Interviewer: The target is a DUF4325 domain-containing protein from Alphaproteobacteria: MTEISIARDFSRTPGGRFRRHGPFSGEDFRERHLEGALVAALKSGEPIVIQFDGVAGLPSSFLEEAFGGLVRRHPNESVVRLLQFSATERALLPYVALAKQYVQEAAVSA

The starting binder is a nanobody, numbered sequentially along its chain rather than by an antibody scheme: QVQLVESGGGLVQAGGSLRLSCAASGSTFGIILMGWYRQAPGKQRELVAAIFDDGYIHYADSVKGRFTLSRDNAKNTVYLQMNSLKPEDTAVYYCNVMLKKPYWGQGTQVTVSS

Computed backbone of the complex, before any changes:
């Protein structure tokens, strides 16, 4: 099982969609953390757990590029099954809901 | 298996008010939050407000002081009172209900003219 903490392993305040428009983007997070974790998860069959606790804010464009983007780049249905989103902070649960929606939408479009 | 019925959208002048409602029916035991998201043309869906089963409410900064979320627990219905509306509030508003997974309504259009 691979756990990636957005706050601890990347940024407490992620930026927007693309690397070229600022630091800590969804593109940056996907390329630096998610792509490698996916390779390992596909081999092991164990999920990637994305820990939301500790972030101070989450732009919707970050979430869509990181997670929707991962699904689009890997149109294998295993990505949807392998991603898990975790939060114990109640204020973050609406963002968990949004991330799940983006993954589902990307899967339908792929 | 949750069904969501949204209502209350429409066209309104800047500075006006609208009240959205969303009723959840079906297998509604165990709802942990209900809320509203919105998506403006060319933008991504964003959180507006969410209310939890114990009454705690989270608002996006852009709507604090202008929007009020409330819930009728007996009817599994949430209401979004939108006051002091601005053209930037123009969007499709989506109801969301979270159990083990999120459920989404089909959306209701809110258009705020200047």
């Amino acid at each position: 099982m691979t756990e990636i903490s957005i706050a601890r392993d990347f940024s407490r305040t992620p930026g927007g969609r693309f690397r070229r428009h600022g630091p800590f983007s969804g593109e940056d997070f996907r390329e630096r953390h998610l792509e490698g974790a996916l390779v390992a998860a596909l081999k092991s069959g164990e999920p990637i757990v994305i820990q939301f606790d500790g972030v101070a804010g989450l732009p919707s464009s970050f979430l869509e590029e990181a997670f929707g983007g991962l699904v689009r780049r890997h149109p294998n249905e295993s990505v949807v099954r392998l991603l898990q989103f975790s939060a114990t902070e109640r204020a973050l649960l609406p963002y968990v809901a949004l991330a799940k929606q983006y993954v589902q939408e990307a899967a339908v479009s792929a | 298996q949750v069904q969501l019925v949204e209502s209350g959208g429409g066209l309104v002048q800047a500075g006006g008010s609208l009240r959205l409602s969303c009723a959840a029916s079906g297998s509604t035991f165990g709802i942990i939050l209900m809320g509203w998201y919105r998506q403006a043309p060319g933008k991504q869906r964003e959180l507006v407000a969410a209310i939890f089963d114990d009454g705690y409410i989270h608002y996006a900064d852009s709507v604090k002081g202008r929007f009020t979320l409330s819930r009728d627990n007996a009817k599994n219905t949430v209401y979004l009172q939108m006051n002091s509306l601005k053209p930037e509030d123009t969007a499709v508003y989506y109801c969301n209900v979270m159990l083990k997974k999120p459920y989404w309504g089909q959306g209701t259009q809110v258009t705020v003219s200047s």

Where does it sit?

Designer: Mainly along the target's helical stretch from Arg90 to Tyr102. The binder's CDR1 and CDR2 loops cover Leu93 and Pro94, CDR3 rests on Ala97, and the framework reaches Leu98, Gln101 and a patch formed by Arg17, Ser60 and Glu64. All structures and outcomes here are model predictions, untested by experiment.

Interviewer: What happens with L33Y, F52E and N96W together?

Designer: The binder's Leu33 in CDR1 and Phe52 in CDR2 both lie against target Leu93 and Pro94, with Phe52 also touching Arg90. Its Asn96 in CDR3 only grazes Ala97. Computed binding drops sharply, and no reliable pose emerges. A charge on that nonpolar patch is a plausible cause, but the mutations cannot be separated here.

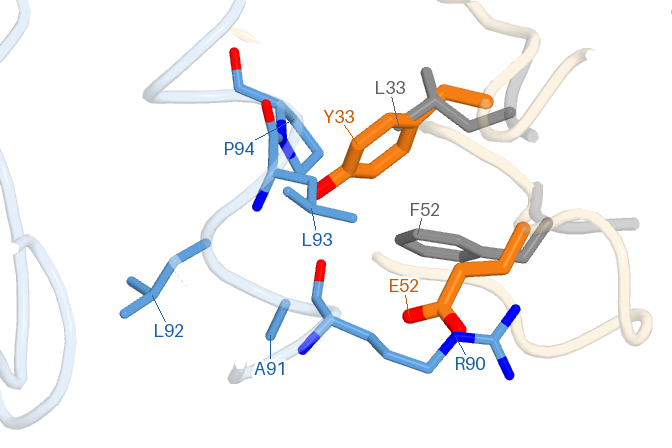
F52E and L33Y overlaid on the earlier pose near target Arg90, Leu93 and Pro94, with old side chains gray, new ones orange and target residues blue. Only one of the repeated predictions is pictured each time, with dashes for its possible hydrogen bonds; the text counts only contacts that most of the models share.

Interviewer: How about L33D, D54Y and P102I?

Designer: Besides replacing Leu33, this changes the binder's Asp54 in CDR2, which forms a salt bridge with target Arg90, and its Pro102 in CDR3, which touches target Ala97 and Lys100. Computed binding goes far down, with no dependable placement. Burying an aspartate and losing the bridge could both be costly.

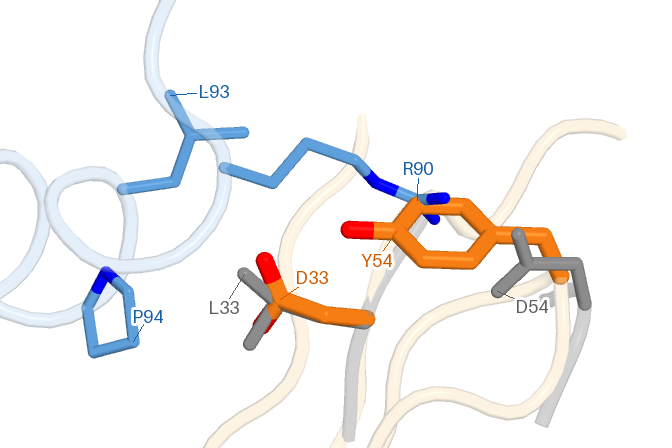
L33D and D54Y on the earlier pose, beside target Arg90, Leu93 and Pro94.

Interviewer: And F52R alone?

Designer: That removes the ring covering target Arg90, Leu93 and Pro94. The result is a large fall in computed binding and an uncertain pose. Arginine probably covers the nonpolar surface poorly, and it brings a positive charge close to Arg90.

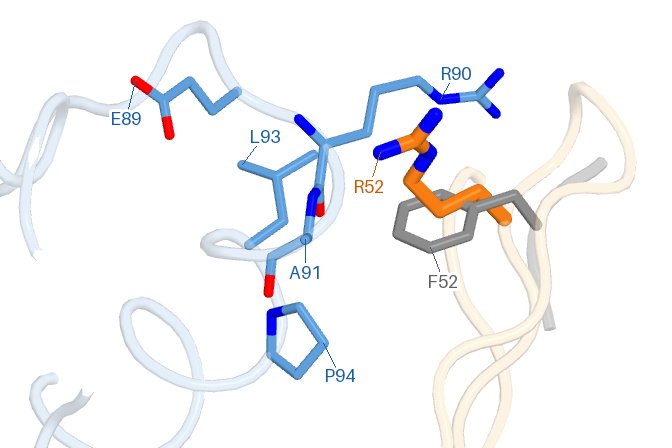
F52R on the earlier pose, near target Arg90, Leu93 and Pro94.

Interviewer: What do M98V, K100N and K101T do in CDR3?

Designer: The binder's Met98 rests on target Ala97, its Lys100 makes a backbone hydrogen bond to the target's own Lys100, and its Lys101 has no lasting contact. Computed binding goes down steeply, leaving no trustworthy pose. Valine may be too short to replace methionine, or the loop may change shape.

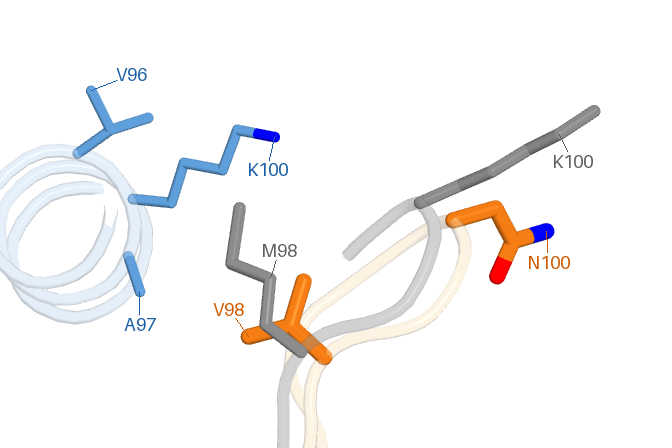
M98V and K100N with target Val96, Ala97 and Lys100.

Interviewer: Suppose we combine F52Y, H58R and K100L.

Designer: Along with the Phe52 ring and the binder's Lys100, this replaces His58 in CDR2, which just brushes target Ala91 and Tyr95. Computed binding stays about level, so the starting design remains the current lead. The nanobody sits differently, though. Its Tyr52 lies on target Glu64, and its Leu100 skims Gln101. Its Arg58 forms salt bridges with Glu64 and Glu65, while lying against Arg72 and near Arg17, both like charges. This says little about how these residues suit the original pose.

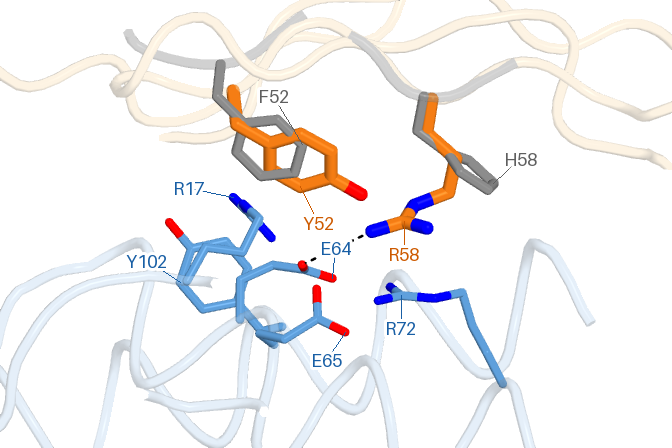
F52Y and H58R, with the old binder overlaid on the new pose, near target Arg17, Glu64, Glu65 and Arg72.

Interviewer: What about just L33T?

Designer: Leu33 covers target Leu93 and Pro94. With threonine, computed binding is much lower and the pose is unresolved. A shorter, partly polar side chain likely leaves that patch poorly covered.

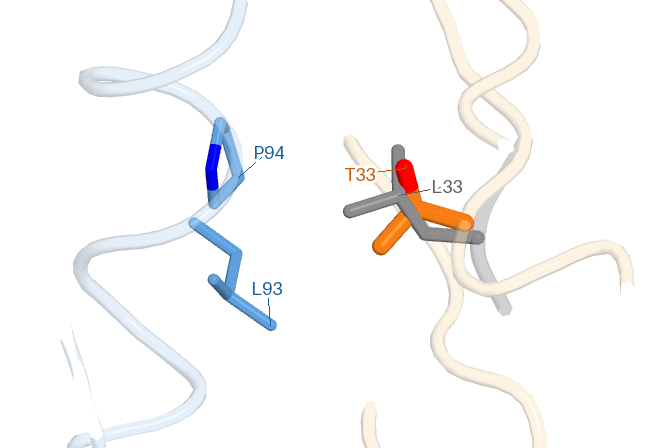
L33T on the earlier pose, beside target Leu93 and Pro94.

Interviewer: And F52E by itself?

Designer: Again the ring over target Arg90, Leu93 and Pro94 is removed. Computed binding plunges, with no settled pose. Glutamate might seem a natural partner for Arg90, but either charge fares badly here, suggesting that nonpolar packing matters more.

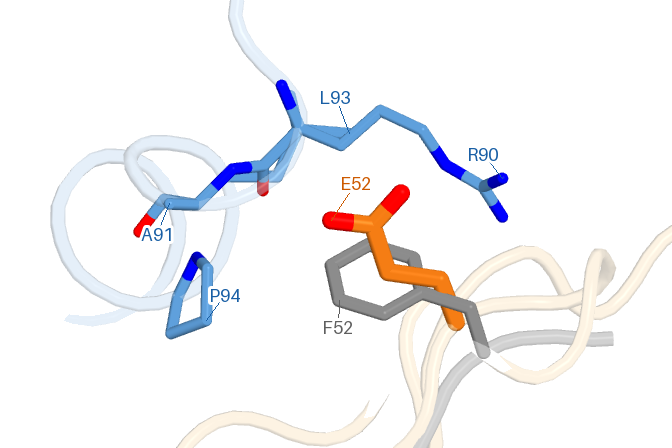
F52E on the earlier pose, near target Arg90, Leu93 and Pro94.

Interviewer: How does L33N pair with F52Y?

Designer: Both original binder residues contact target Leu93 and Pro94. Computed binding goes down, and the placement is unreliable. Each mutation adds a polar group that may be hard to satisfy against that surface, though their shares are unknown.

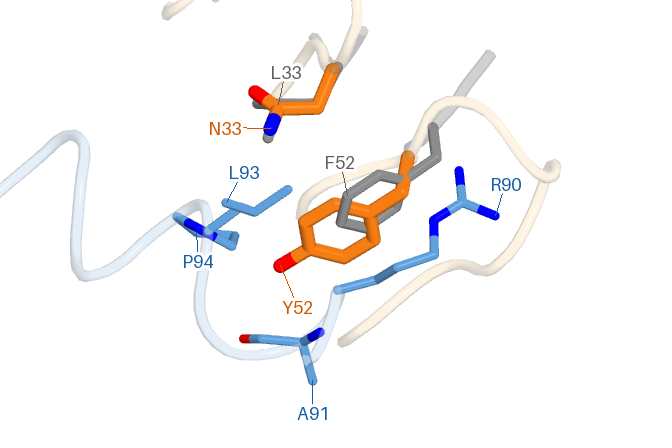
F52Y and L33N on the earlier pose, around target Arg90, Leu93 and Pro94.

Interviewer: Take F52W, D54Q and P102E.

Designer: These alter the binder's ring over Pro94, its salt bridge to Arg90 and its contact with target Ala97 and Lys100. There is a heavy loss of computed binding and no credible pose. Tryptophan could be too bulky, and glutamine lacks the charge for the bridge, but neither is isolated.

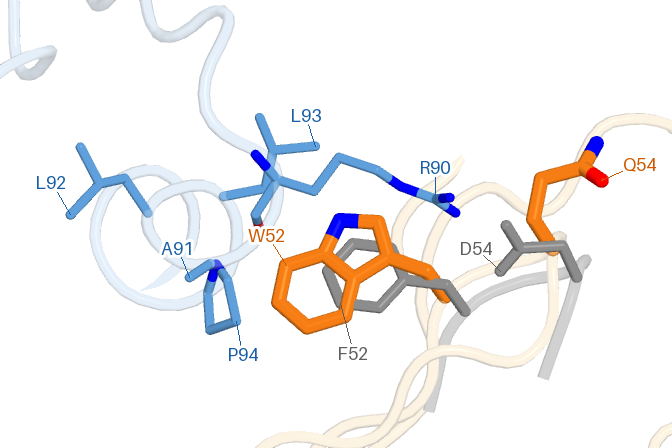
F52W and D54Q on the earlier pose, near target Arg90, Leu93 and Pro94.

Interviewer: What of D53F, Y56R and P102V?

Designer: In CDR2, Asp53 also pairs with target Arg90, and Tyr56 lightly touches Ala91. The binder's Pro102 meets target Ala97 and Lys100. Computed binding falls a long way, and the pose is undetermined. Removing an acid and adding a base near Arg90 may be responsible, although the variant cannot establish that.

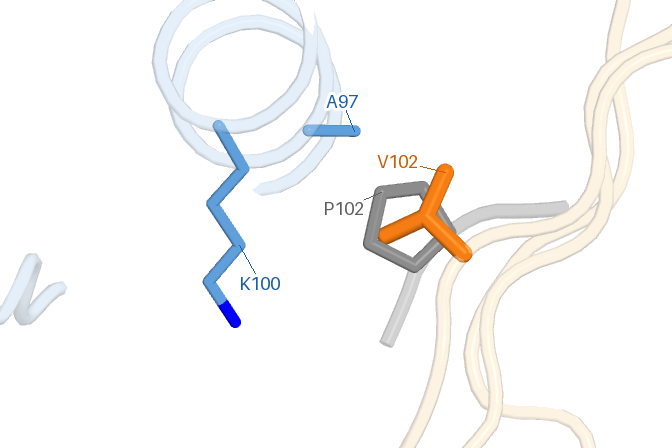
P102V on the earlier pose, beside target Ala97 and Lys100.

Interviewer: And H58M, K101N and P102V?

Designer: The binder's His58 hardly reaches target Ala91 and Tyr95, its Lys101 has no steady partner, and its Pro102 lies on target Ala97 and Lys100. Computed binding goes up, and this becomes the current lead. Met58 now presses on Ala91 and Pro94, Val102 keeps Ala97, and Asn101 stays clear of the target. The binder's Met98 gains Leu93, while its Leu47 leaves Tyr95 and the backbone bond between the two Lys100 residues disappears. Methionine's flexible, nonpolar chain plausibly fills space beside Pro94, but the credit belongs to the set.

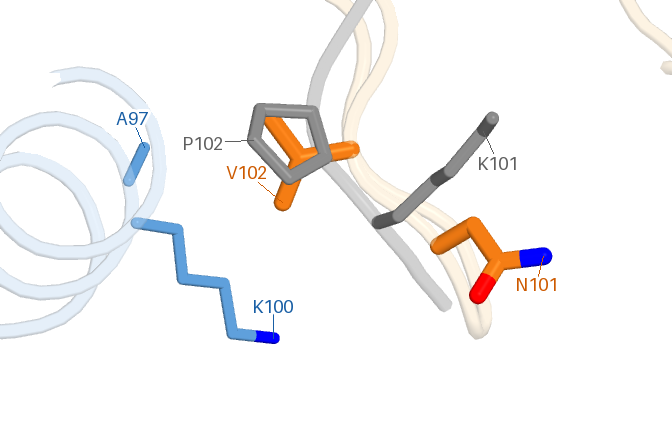
P102V and K101N with target Ala97 and Lys100.

Interviewer: What does L33I do on that background?

Designer: In the current lead, Leu33 rests on target Pro94. Isoleucine brings computed binding down. It touches both Leu93 and Pro94, and framework Trp104 gains a hydrogen bond to target Gln101, but the binder's Tyr37 loses its packing with Pro94 and its Tyr56 slips off Arg90. Branching next to the backbone, which threonine shares, may fit poorly here.

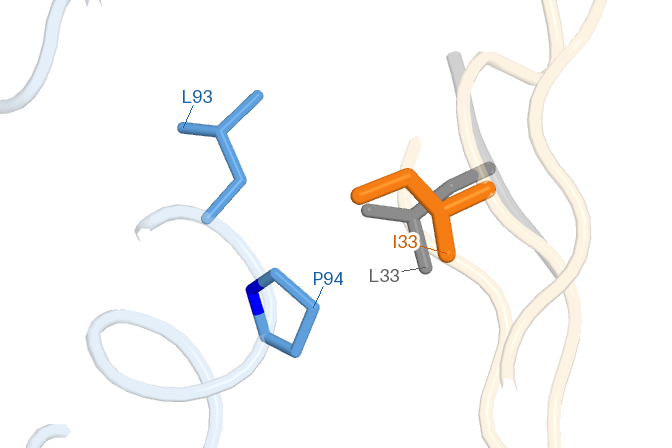
L33I beside target Leu93 and Pro94.

Interviewer: And D54N?

Designer: Asp54 supplies the current lead's salt bridge to target Arg90. Computed binding decreases greatly. Asn54 scarcely reaches the arginine, and the binder's Tyr56 loses it, although Asp53 picks up a bridge. Since asparagine has nearly the same shape as aspartate, the charge at this position appears to be what counts.

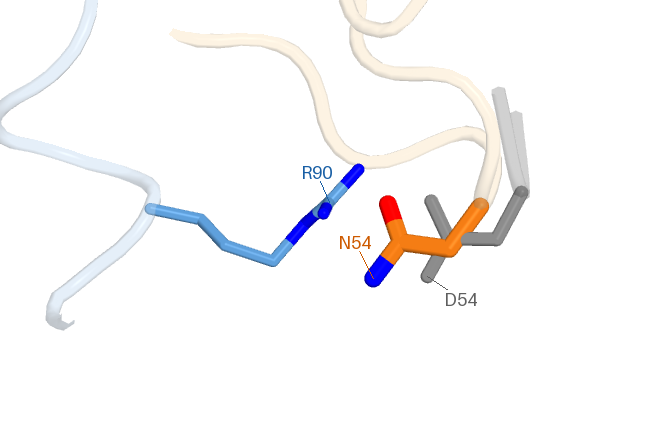
D54N beside target Arg90.

Interviewer: How do F52Y and Y56I fare?

Designer: In the current lead both binder rings lie against target Arg90, and Phe52 also covers Pro94. Down goes computed binding, by a wide margin, with no convincing pose. The added hydroxyl or the missing ring at 56 could disturb the packing around Arg90.

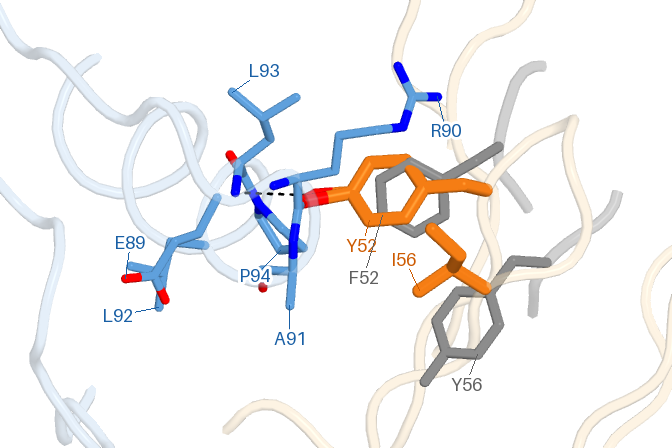
F52Y and Y56I near target Arg90, Leu93 and Pro94.

Interviewer: What about I32E?

Designer: Ile32, in CDR1, makes only glancing contact with target Leu93. Computed binding rises strongly, making this the current lead. Glu32 touches Leu93 just as lightly. The new contacts are distant, with framework Gln44 hydrogen-bonding to target Arg17 and resting on Ser60. The local contacts don't explain a gain this large.

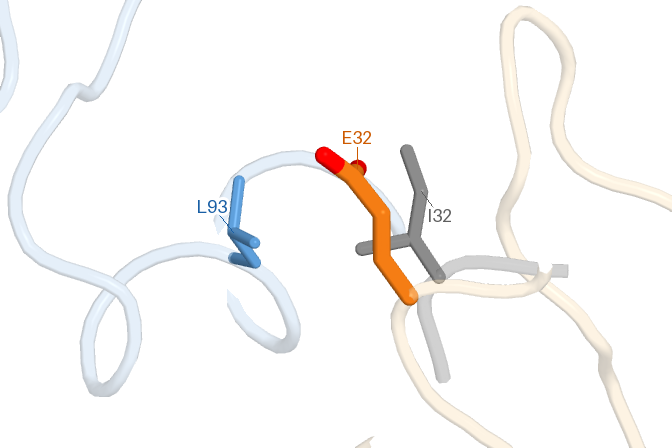
I32E beside target Leu93.

Interviewer: And F52Y as a single mutation?

Designer: Phe52 still sits on target Arg90 and Pro94. Adding the hydroxyl sends computed binding far down. Tyr52 hydrogen-bonds to the backbone of Arg90 and stays against that residue, but leaves Pro94, and the binder's Met58 loses Ala91. The new bond apparently does not repay the lost nonpolar packing.

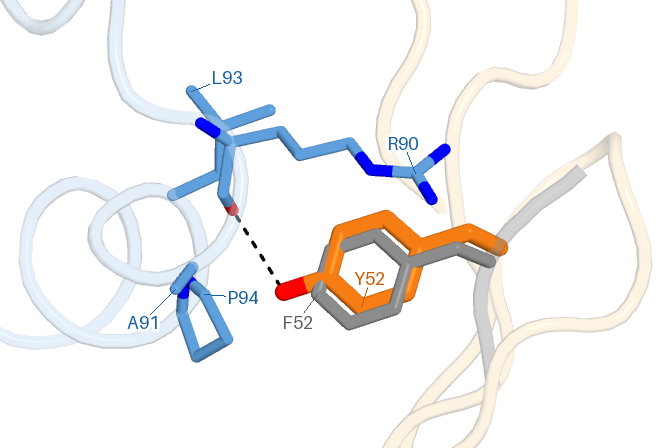
F52Y near target Arg90, Ala91, Leu93 and Pro94.

Interviewer: What happens with L33F and M34R?

Designer: Leu33 now contacts target Leu93 and Pro94, while its CDR1 neighbor Met34 has no stable target contact. Computed binding goes up, and the variant takes over as the current lead. Phe33 covers the same residues, and Arg34 makes no steady contact. The binder's Glu32 settles onto Leu93 and its Leu47 regains Tyr95, though its Trp104 leaves Ala97. A broader nonpolar ring may suit the patch, but an indirect effect of Arg34 is possible.

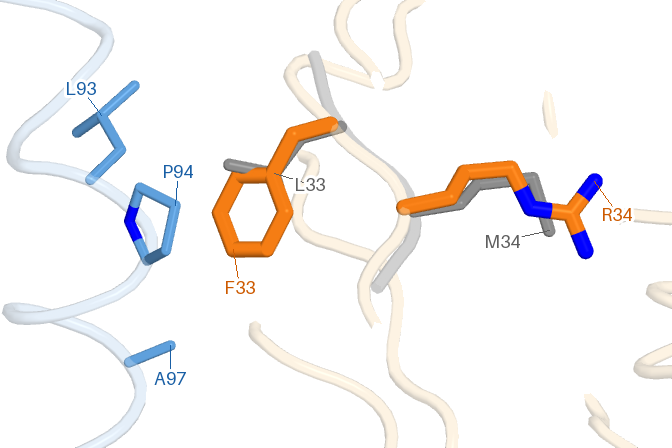
L33F and M34R with target Leu93, Pro94 and Ala97.

Interviewer: Which design is best overall?

Designer: That one, carrying I32E, L33F, M34R, H58M, K101N and P102V. Its computed binding is far above the start's, and its interface is predicted with confidence.

Its sequence is: QVQLVESGGGLVQAGGSLRLSCAASGSTFGIEFRGWYRQAPGKQRELVAAIFDDGYIMYADSVKGRFTLSRDNAKNTVYLQMNSLKPEDTAVYYCNVMLKNVYWGQGTQVTVSS

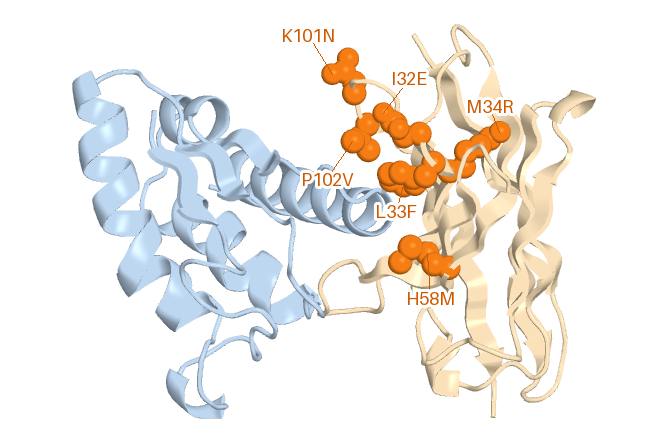
The whole final complex, with the target pale blue, the binder pale orange and side chains that differ from the start as orange spheres.

Interviewer: So what does this target want from a binder?

Designer: The predictions favor nonpolar cover for target Leu93 and Pro94, with phenylalanine at binder position 52 and leucine or phenylalanine at 33. Target Arg90 favors a negative charge at 54, with the rings of Phe52 and Tyr56 alongside. Methionines at 58 and 98 and valine at 102 extend the packing over Ala91, Leu93 and Ala97, though none is assessed alone. Glutamate at 32 is favored for unclear reasons.

The unchanged framework carries the rest. Tyr37 hydrogen-bonds to the backbone of target Pro94, and Leu47 covers Pro94 and Tyr95. Gln44 bonds to Arg17 and Ser60, Arg45 bonds through backbone to target Tyr102, and Trp104 rests on Gln101.

The predictions argue against a charge or hydroxyl at 52, small polar or beta-branched side chains at 33, and removing the charge at 54.